# Designing a minibinder for a SUKH-3 immunity protein

The surface this binder covers is a patchwork of helices, loops and strand edges, with charged side chains among nonpolar ones. It belongs to the target, a SUKH-3 immunity protein from a Burkholderiaceae toxin-antitoxin system. The binder has 69 residues and two helices.

Target sequence (possibly a single domain): MSNIDHIKDLEIFTPLWRRACECMGRVAVTPASELLHYDSSNLGTQVFHDLIRSIAAFNGIGEFAVVVLNPDPFSYFNMHFGKYPGFIVEPQHSDDDFFEILMKDPGDSPADAIGVYSEQYAILPISGEWFFYADRGWDGGTGVLGGPPDVMKFARQRFGFYENPR

Starting binder: SFDGLSKEEKRKLRRLADDMIRDMEKIRFKLGELAKKADDEDKEELEELAEEIKEIMKEIFKKLRRVNN

The predicted pose of the binder on its target:
Amino acid sequence: MSNIDHIKDLEIFTPLWRRACECMGRVAVTPASELLHYDSSNLGTQVFHDLIRSIAAFNGIGEFAVVVLNPDPFSYFNMHFGKYPGFIVEPQHSDDDFFEILMKDPGDSPADAIGVYSEQYAILPISGEWFFYADRGWDGGTGVLGGPPDVMKFARQRFGFYENPR
Amino acid sequence: SFDGLSKEEKRKLRRLADDMIRDMEKIRFKLGELAKKADDEDKEELEELAEEIKEIMKEIFKKLRRVNN
């Protein structure tokens, strides 16, 4: 049984979503050389999860959120299930809790779990100091990591990022 | 964990698994739509098939989890 569930409270989801949208906007104006690029299909992999956990512990208290940016989180998902396509991971949550929520159906009807439903997603702490952003339609499904120089150096040493944008 | 594959082969495997899971979800959705229109007996069989597909998707996802970078 997972202690992680989809966010149900608008007052919790909206600030995370707005911060994620701000991070997405920063990607468009950030030189590619200042971002690290990865294969967005890594969302469901253990090694990518380990990277995220390590960054969250390195720069913060080990907390992060996953937020779907597309499809629009305030339309289909919210209208049909009464919740938002996002969740918060805390240090005490197990790895299995995370992978369970990614594939958890939000309701009783056949609807995509977040791990399948998302076309664009962000992963970030509440502060937004670092972030992952991915668009599954970009050049073979590329995502990026952005953040302060110490986070970028830490991450580069712990994951097989692409040398250049794909 | 597929350690014998190159980085490029692992990337292709991750993309293939992702595509398969998404296609299977589309099939589950269509089965759900058919089940809404079916009589009680056919509805039960269609819902059972959709659940079996979900279990296969979970197994694919579990294996995807283990693909190393």

All structures and binding outcomes here are computed, not measured at the bench. Each variant changes binder residues in the incumbent, the best design so far, and is compared with it.

## Glu47Ile + Glu59Lys

Neither glutamate, both in helix 2, steadily touches the target. What do isoleucine and lysine bring?

Prediction: The variant comes out ahead and becomes the incumbent. Ile47 packs on the target's Pro110, while Lys59 makes no steady contact. Covering the nonpolar proline ring may help, though neither change is tested alone.

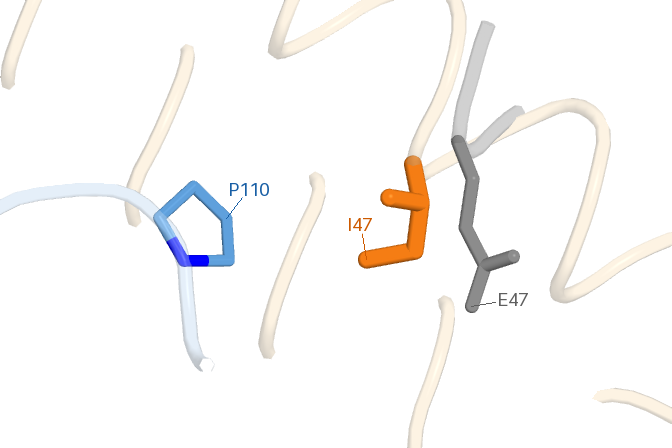
Glu47Ile beside the target's Pro110, with the old side chain gray, the new one orange and target residues blue. Each close-up shows one of several predicted models, with close polar atoms joined by dashes; some don't hold up in repeat predictions, and the text doesn't count them.

## Asp18Glu + Glu25Ile

In helix 1, Asp18 forms a salt bridge with the target's Arg136. Glu25 packs on the target's Ala111 and Val116 and hydrogen-bonds to the backbone of Asp112 and Ala113, near the like-charged Asp105. How does this pair fare?

Prediction: It falls far behind. Glu18 keeps the bridge, and Ile25 packs on the target's Pro110 and Ala111. Isoleucine cannot make the backbone hydrogen bonds, a plausible cost.

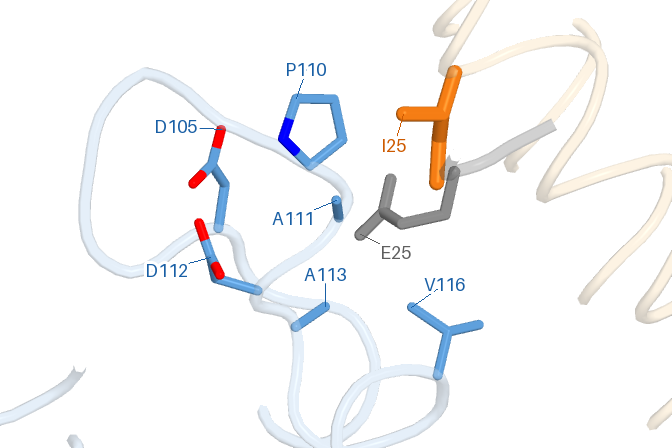
Glu25Ile with the target's Asp105, Pro110 to Ala113, and Val116.

## Glu25Arg

Glu25 bonds to the target's backbone but lies near its acidic Asp105. What if the charge is reversed?

Prediction: Arginine comes out behind. It packs on the target's Ala111 and Val116 and bonds to the Ala111 backbone instead. Glutamate's original hydrogen bonds apparently outweigh any repulsion.

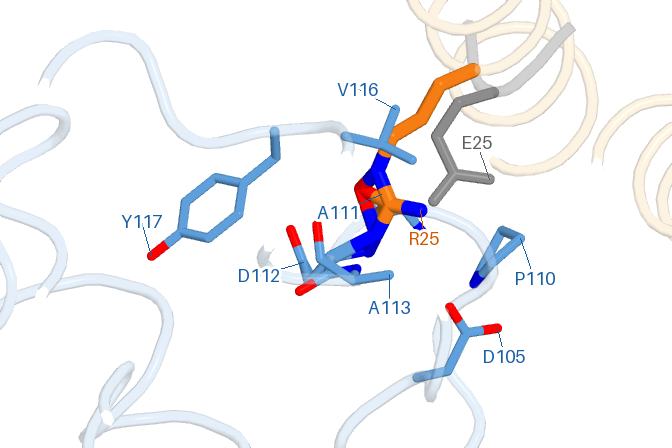
Glu25Arg among the target's Asp105, Pro110 to Ala113, Val116 and Tyr117.

## Arg14Val

Arg14, in helix 1, packs on and hydrogen-bonds to the target's Asn42. How does a short, nonpolar side chain compare?

Prediction: Valine comes out ahead and joins the incumbent. It packs on the target's Ser41, Asn42 and Thr45, and the binder's Arg15 now touches the target's Gly140. A compact residue may settle here more easily than a long, flexible one.

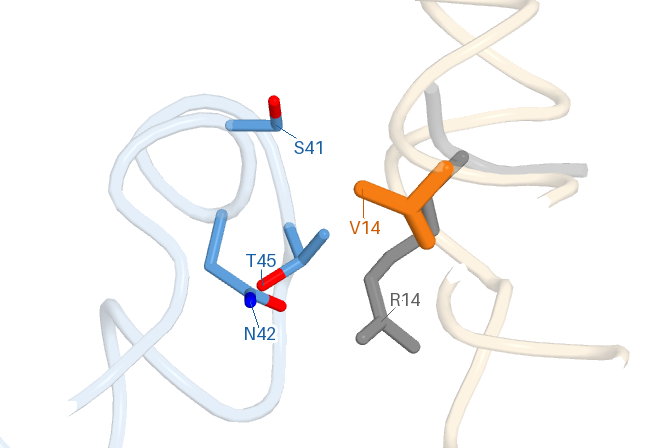
Arg14Val against the target's Ser41, Asn42 and Thr45.

## Arg11Lys + Phe61Tyr

Arg11, in helix 1, bonds to the target's Gly160 backbone and packs on Tyr162. Phe61, in helix 2, rests on the target's Gly44, Phe99, Leu102 and Met103. What follows from two conservative changes?

Prediction: Together they land far behind. Lys11 only grazes the target's Gly160, and Tyr61 loses Leu102. A hydroxyl may suit this greasy patch poorly, but the lost arginine contacts could also matter.

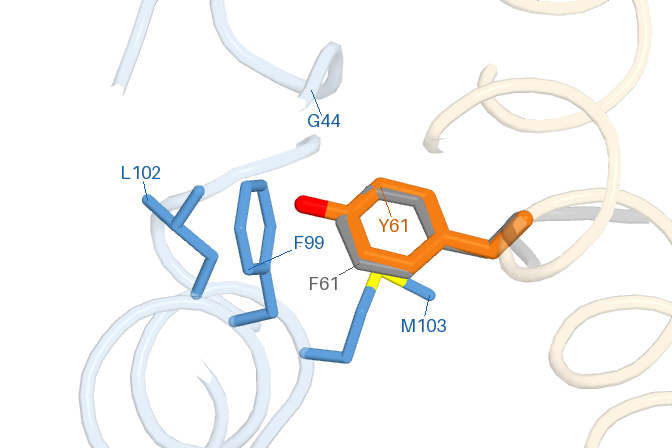
Phe61Tyr with the target's Gly44, Phe99, Leu102 and Met103.

## Val14His + Ile21Met

Val14 touches the target's Ser41, Asn42 and Thr45, and Ile21, also in helix 1, touches its Val116. What happens with histidine and methionine?

Prediction: The variant runs about level, so the incumbent stays. His14 packs only on the target's Ser41, and Met21 brushes Met103 and Val116. Valine's exact packing seems dispensable, at least in this pairing.

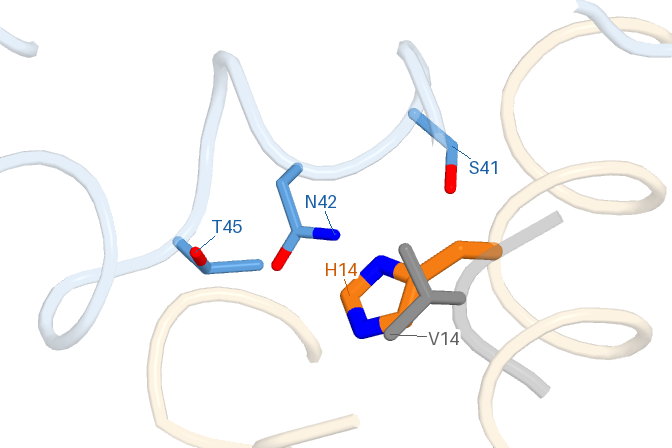
Val14His beside the target's Ser41, Asn42 and Thr45.

## Asp18Ile + Arg22Asn

Asp18 packs on the target's Ser41 and bridges to Arg136. Arg22, a helical turn away, packs on the target's Val116 and like-charged Arg136. How do neutral replacements do?

Prediction: They trail by a wide margin. Ile18 keeps only the target's Ser41, and Asn22 hydrogen-bonds to Ser118. The binder's Asp19 takes up a bridge to the target's Arg136, apparently without making good the losses.

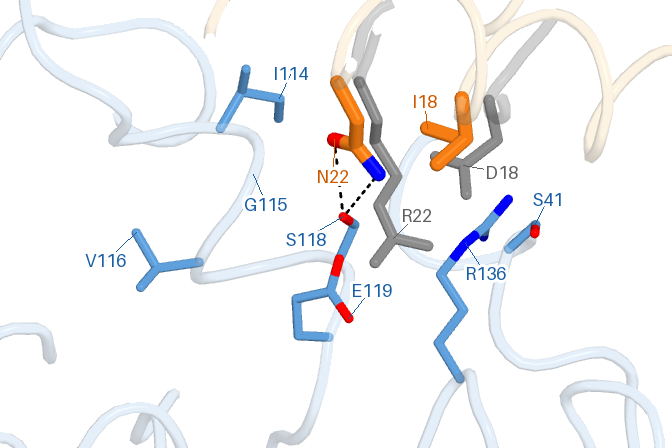
Arg22Asn and Asp18Ile near the target's Ser41, Val116, Ser118, Glu119 and Arg136.

## Asp18Tyr + Lys54Arg

Asp18 pairs with the target's Arg136. Lys54, in helix 2, bridges to the target's Asp105, packs on Met103 and bonds to its backbone. What do bulkier residues do?

Prediction: This variant ends up far behind. Tyr18 packs on the target's Ser41 and Arg136 and bonds to the Gly44 backbone, while Arg54 only packs on Pro110. Neither keeps its salt bridge, which may explain the drop.

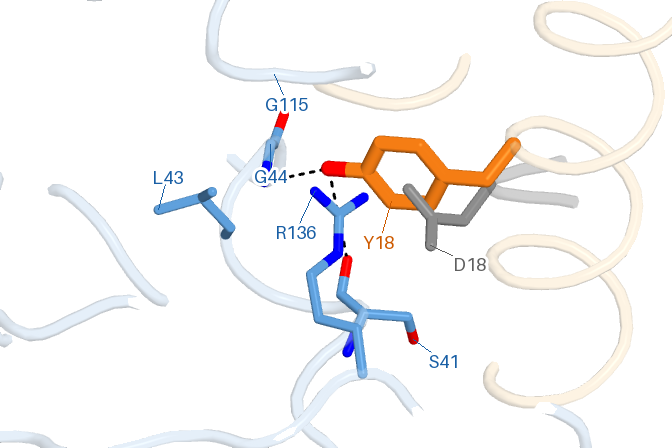
Asp18Tyr with the target's Ser41, Leu43, Gly44, Gly115 and Arg136.

## Asp19Val + Ala50Val

Asp19, in helix 1, sits near the target's like-charged Asp139. Ala50, in helix 2, packs on the target's Pro110. Where does valine at both leave the design?

Prediction: It comes out behind. Val19 has no steady contact, Val50 still meets the target's Pro110, and the binder's Arg15 loses the target's Gly140. These contacts offer no clear explanation.

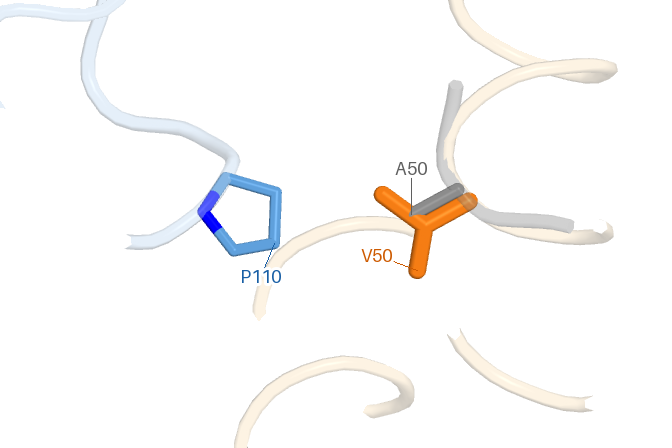
Ala50Val next to the target's Pro110.

## Arg22Glu + Arg28Lys

Arg22 lies on the target's Val116 and Arg136. Arg28, further along helix 1, bridges to the target's Asp105 and packs on Pro110. How do glutamate and lysine compare?

Prediction: The pair is left far behind. Glu22 hardly reaches the target's Val116 or Arg136, and Lys28 keeps Pro110 without the bridge. Arginine's reach may matter at either position.

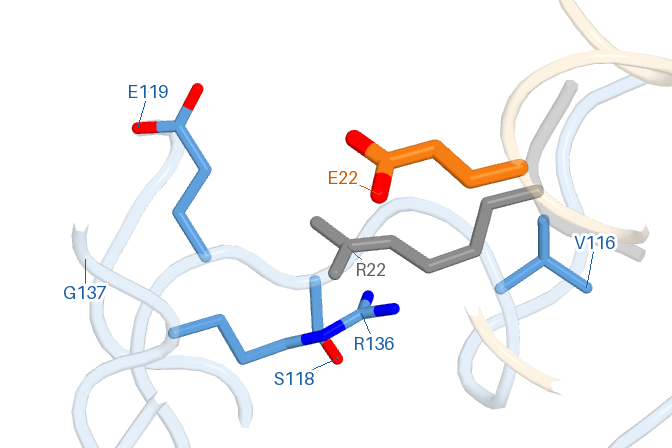
Arg22Glu facing the target's Val116, Ser118, Glu119, Arg136 and Gly137.

## Arg15Ala + Arg28Ala

Arg15, in helix 1, bridges to the target's Asp39, packs on Asp139 and Gly140, and hydrogen-bonds to Tyr162. Arg28 meets the target's Asp105 and Pro110. What if both become alanine?

Prediction: The design drops far behind. Ala15 just skims the target's Ser41, and Ala28 has no steady partner. Leaving the target's aspartates without these arginines is the likely cost.

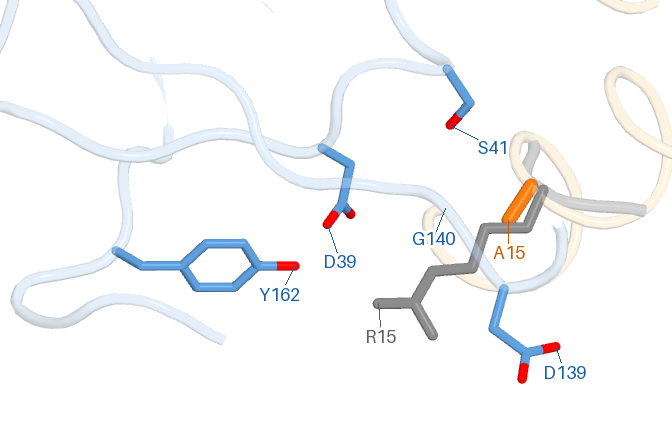
Arg15Ala with the target's Asp39, Ser41, Asp139, Gly140 and Tyr162.

## Arg22Asp + Arg65Tyr

Arg22 packs on the target's Val116 and Arg136. Arg65, late in helix 2, bridges to the target's Asp96, hydrogen-bonds to Gln46, and packs on Gln46 and Phe99. What is the effect of this pair?

Prediction: It comes out far behind. The binder cannot be placed with confidence, so no new contacts can be read. Losing either arginine could be responsible.

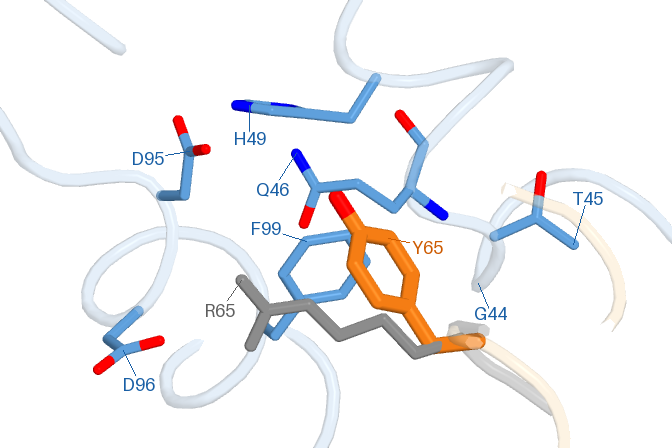
Arg65Tyr, with the variant overlaid on the earlier design's pose, near the target's Gln46, Asp96 and Phe99.

## Glu25Val

Glu25 packs on the target's Ala111 and Val116 and bonds to the neighboring backbone. How does valine alone fare?

Prediction: Valine finishes far behind. The packing survives, but the hydrogen bonds do not. With the isoleucine and arginine variants, this suggests that the target's loop favors a hydrogen-bond acceptor.

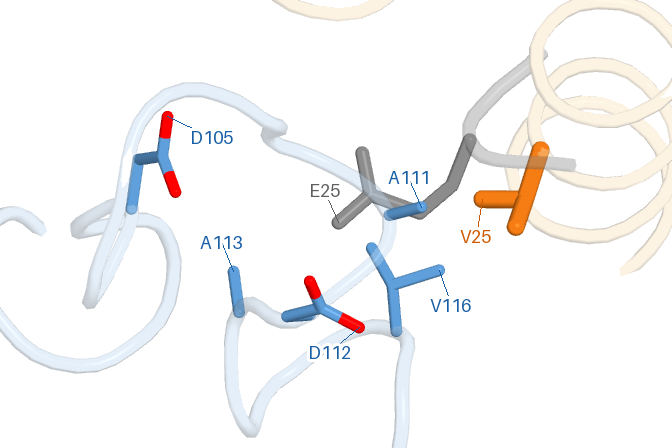
Glu25Val with the target's Asp105, Ala111 to Ala113, and Val116.

## Arg28Leu + Arg65Gln

Arg28 and Arg65 bridge to the target's Asp105 and Asp96, respectively, and pack on its Pro110 and Phe99. What happens when both are uncharged?

Prediction: The incumbent stays far ahead. Leu28 still packs on the target's Pro110, and Gln65 keeps Phe99 and a backbone bond to Gln46. The salt bridges vanish, and packing seems a poor substitute.

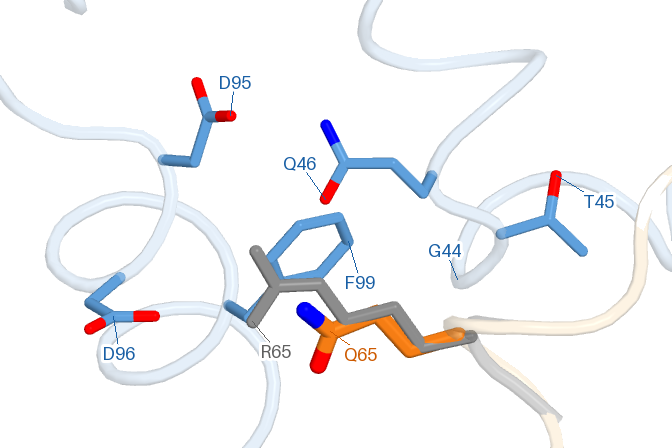
Arg65Gln near the target's Gly44 to Gln46, Asp95, Asp96 and Phe99.

## Ala17Leu + Met57Glu

Ala17, in helix 1, has no steady target contact, while Met57, in helix 2, packs on the target's Met103. What do leucine and glutamate do?

Prediction: They come out ahead, and both carry forward. Leu17 has no steady contact either, and Glu57 still packs on the target's Met103. Elsewhere, the binder's Arg22 gains a bond to the target's Gly137 backbone, and the binder's Glu25 now bridges to the target's Arg136. The benefit may be indirect and cannot be assigned to either change.

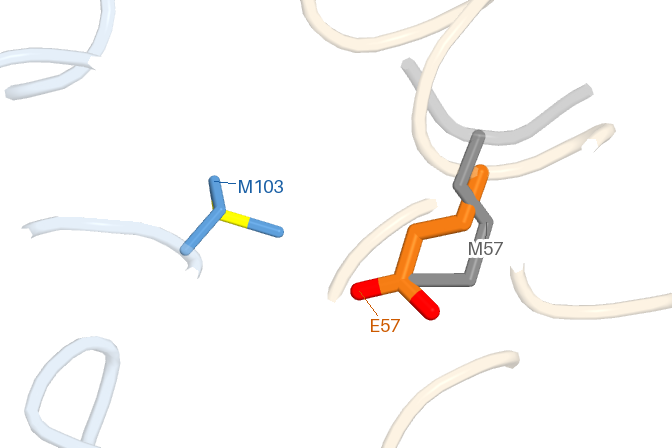
Met57Glu beside the target's Met103.

## Lys30Ile

Lys30, in helix 1, makes no steady target contact. Does isoleucine alter anything?

Prediction: The two designs are roughly tied, and lysine stays. Ile30 also lacks a partner, which probably explains the tie, although the binder's Phe29 loses the target's Tyr76.

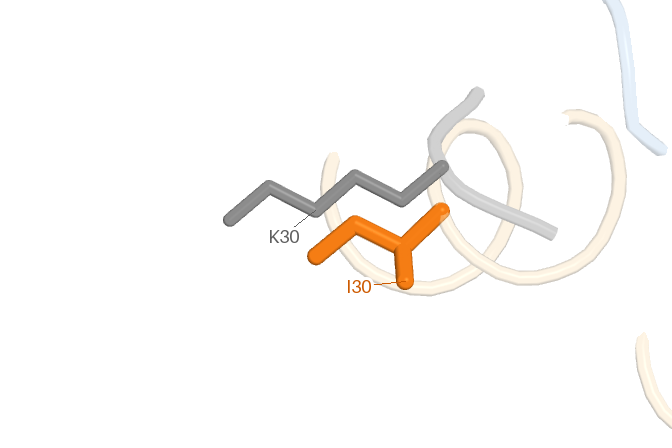
Lys30Ile, with no target residue near enough to draw.

## Arg15Tyr + Lys54Tyr

Arg15 bridges to the target's Asp39 and packs on Asp139 and Gly140, while Lys54 bridges to the target's Asp105. How do tyrosines fare?

Prediction: They come out well behind, by a large margin, and the binder shifts. Tyr15 keeps the packing and bonds to the target's Trp138 backbone. Tyr54 packs on the target's Asp105 and bonds to the Met103 backbone. These neutral contacts apparently cannot replace the charge pairs.

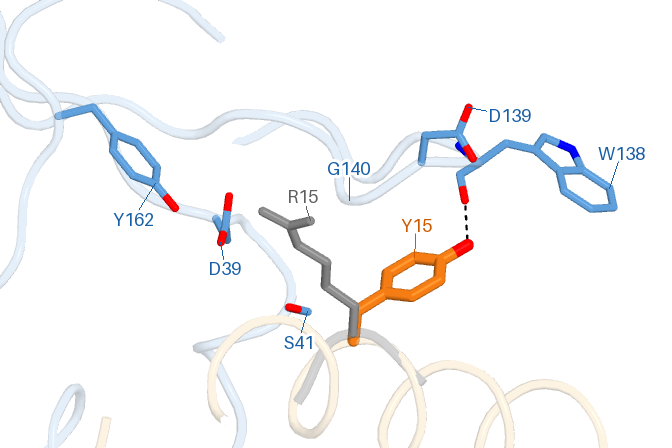
Arg15Tyr with the target's Asp39, Ser41, Trp138 to Gly140, and Tyr162.

## Asp3Ser

Asp3, in the binder's opening loop, has no steady target contact. What does serine do?

Prediction: Neither design pulls ahead, so aspartate remains. Ser3 is likewise away from the target, presumably too far to matter.

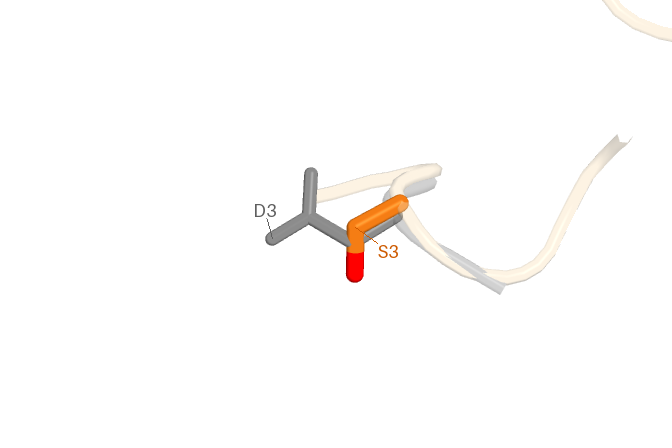
Asp3Ser, with no target residue close enough to show.

## Ile56Val + Arg66Phe

Neither Ile56 nor Arg66, both in helix 2, steadily touches the target. How do valine and phenylalanine compare?

Prediction: The result is about even, and the incumbent stands. Val56 makes no steady contact, and Phe66 packs on the target's Gln46. That gain may be offset as the binder's Glu25 and Asn69 lose their links to the target's Arg136 and Asn42.

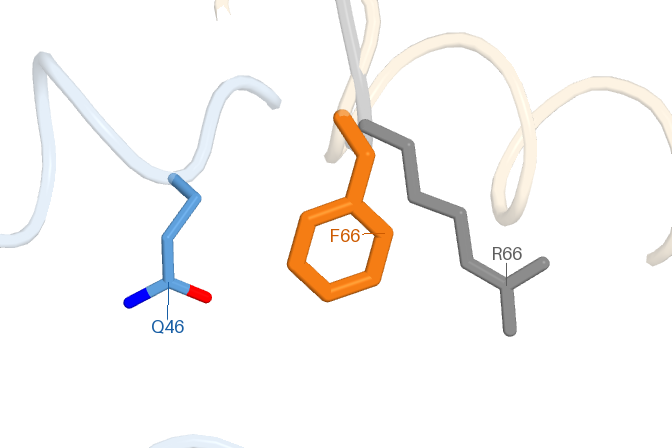
Arg66Phe next to the target's Gln46.

## The final design

The best design carries Arg14Val + Ala17Leu + Glu47Ile + Met57Glu + Glu59Lys. It comes out far ahead of the start in the prediction, with a confidently modelled interface.

Final binder: SFDGLSKEEKRKLVRLLDDMIRDMEKIRFKLGELAKKADDEDKEELIELAEEIKEIEKKIFKKLRRVNN

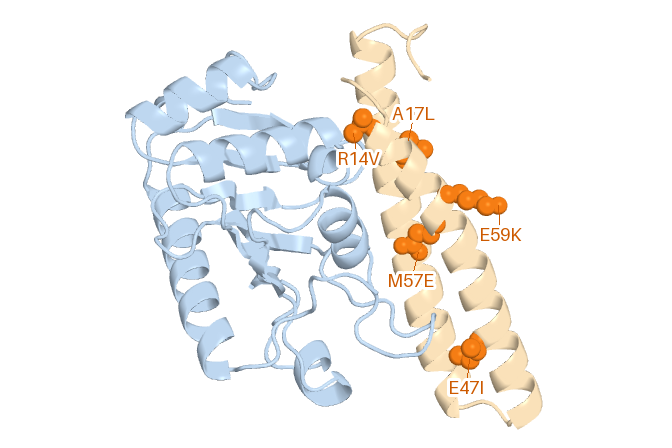
The final complex, with the target pale blue, the binder pale orange and side chains that differ from the start as orange spheres.

## What this target wants

The predictions favor positive side chains facing the target's acids: binder Arg15 at Asp39, Arg22 at Glu119, Arg28 and Lys54 at Asp105, and Arg65 at Asp96. They also favor binder Asp18 and Glu25, which both pair with the target's Arg136 in the final model. Of these positions, only 25 is tested alone, so the evidence for the others comes from paired changes.

Nonpolar residues complete the modelled interface. Binder Phe61 covers the target's Phe99, Leu102 and Met103, and binder Ile47 and Ala50 meet its Pro110. At binder position 14, compact valine is favored over arginine.

The predictions argue against nonpolar or positive residues at binder position 25, and against trading salt bridges for packing. Even conservative swaps deserve caution at the interface, whereas changes at binder positions 3 and 30 make little predicted difference.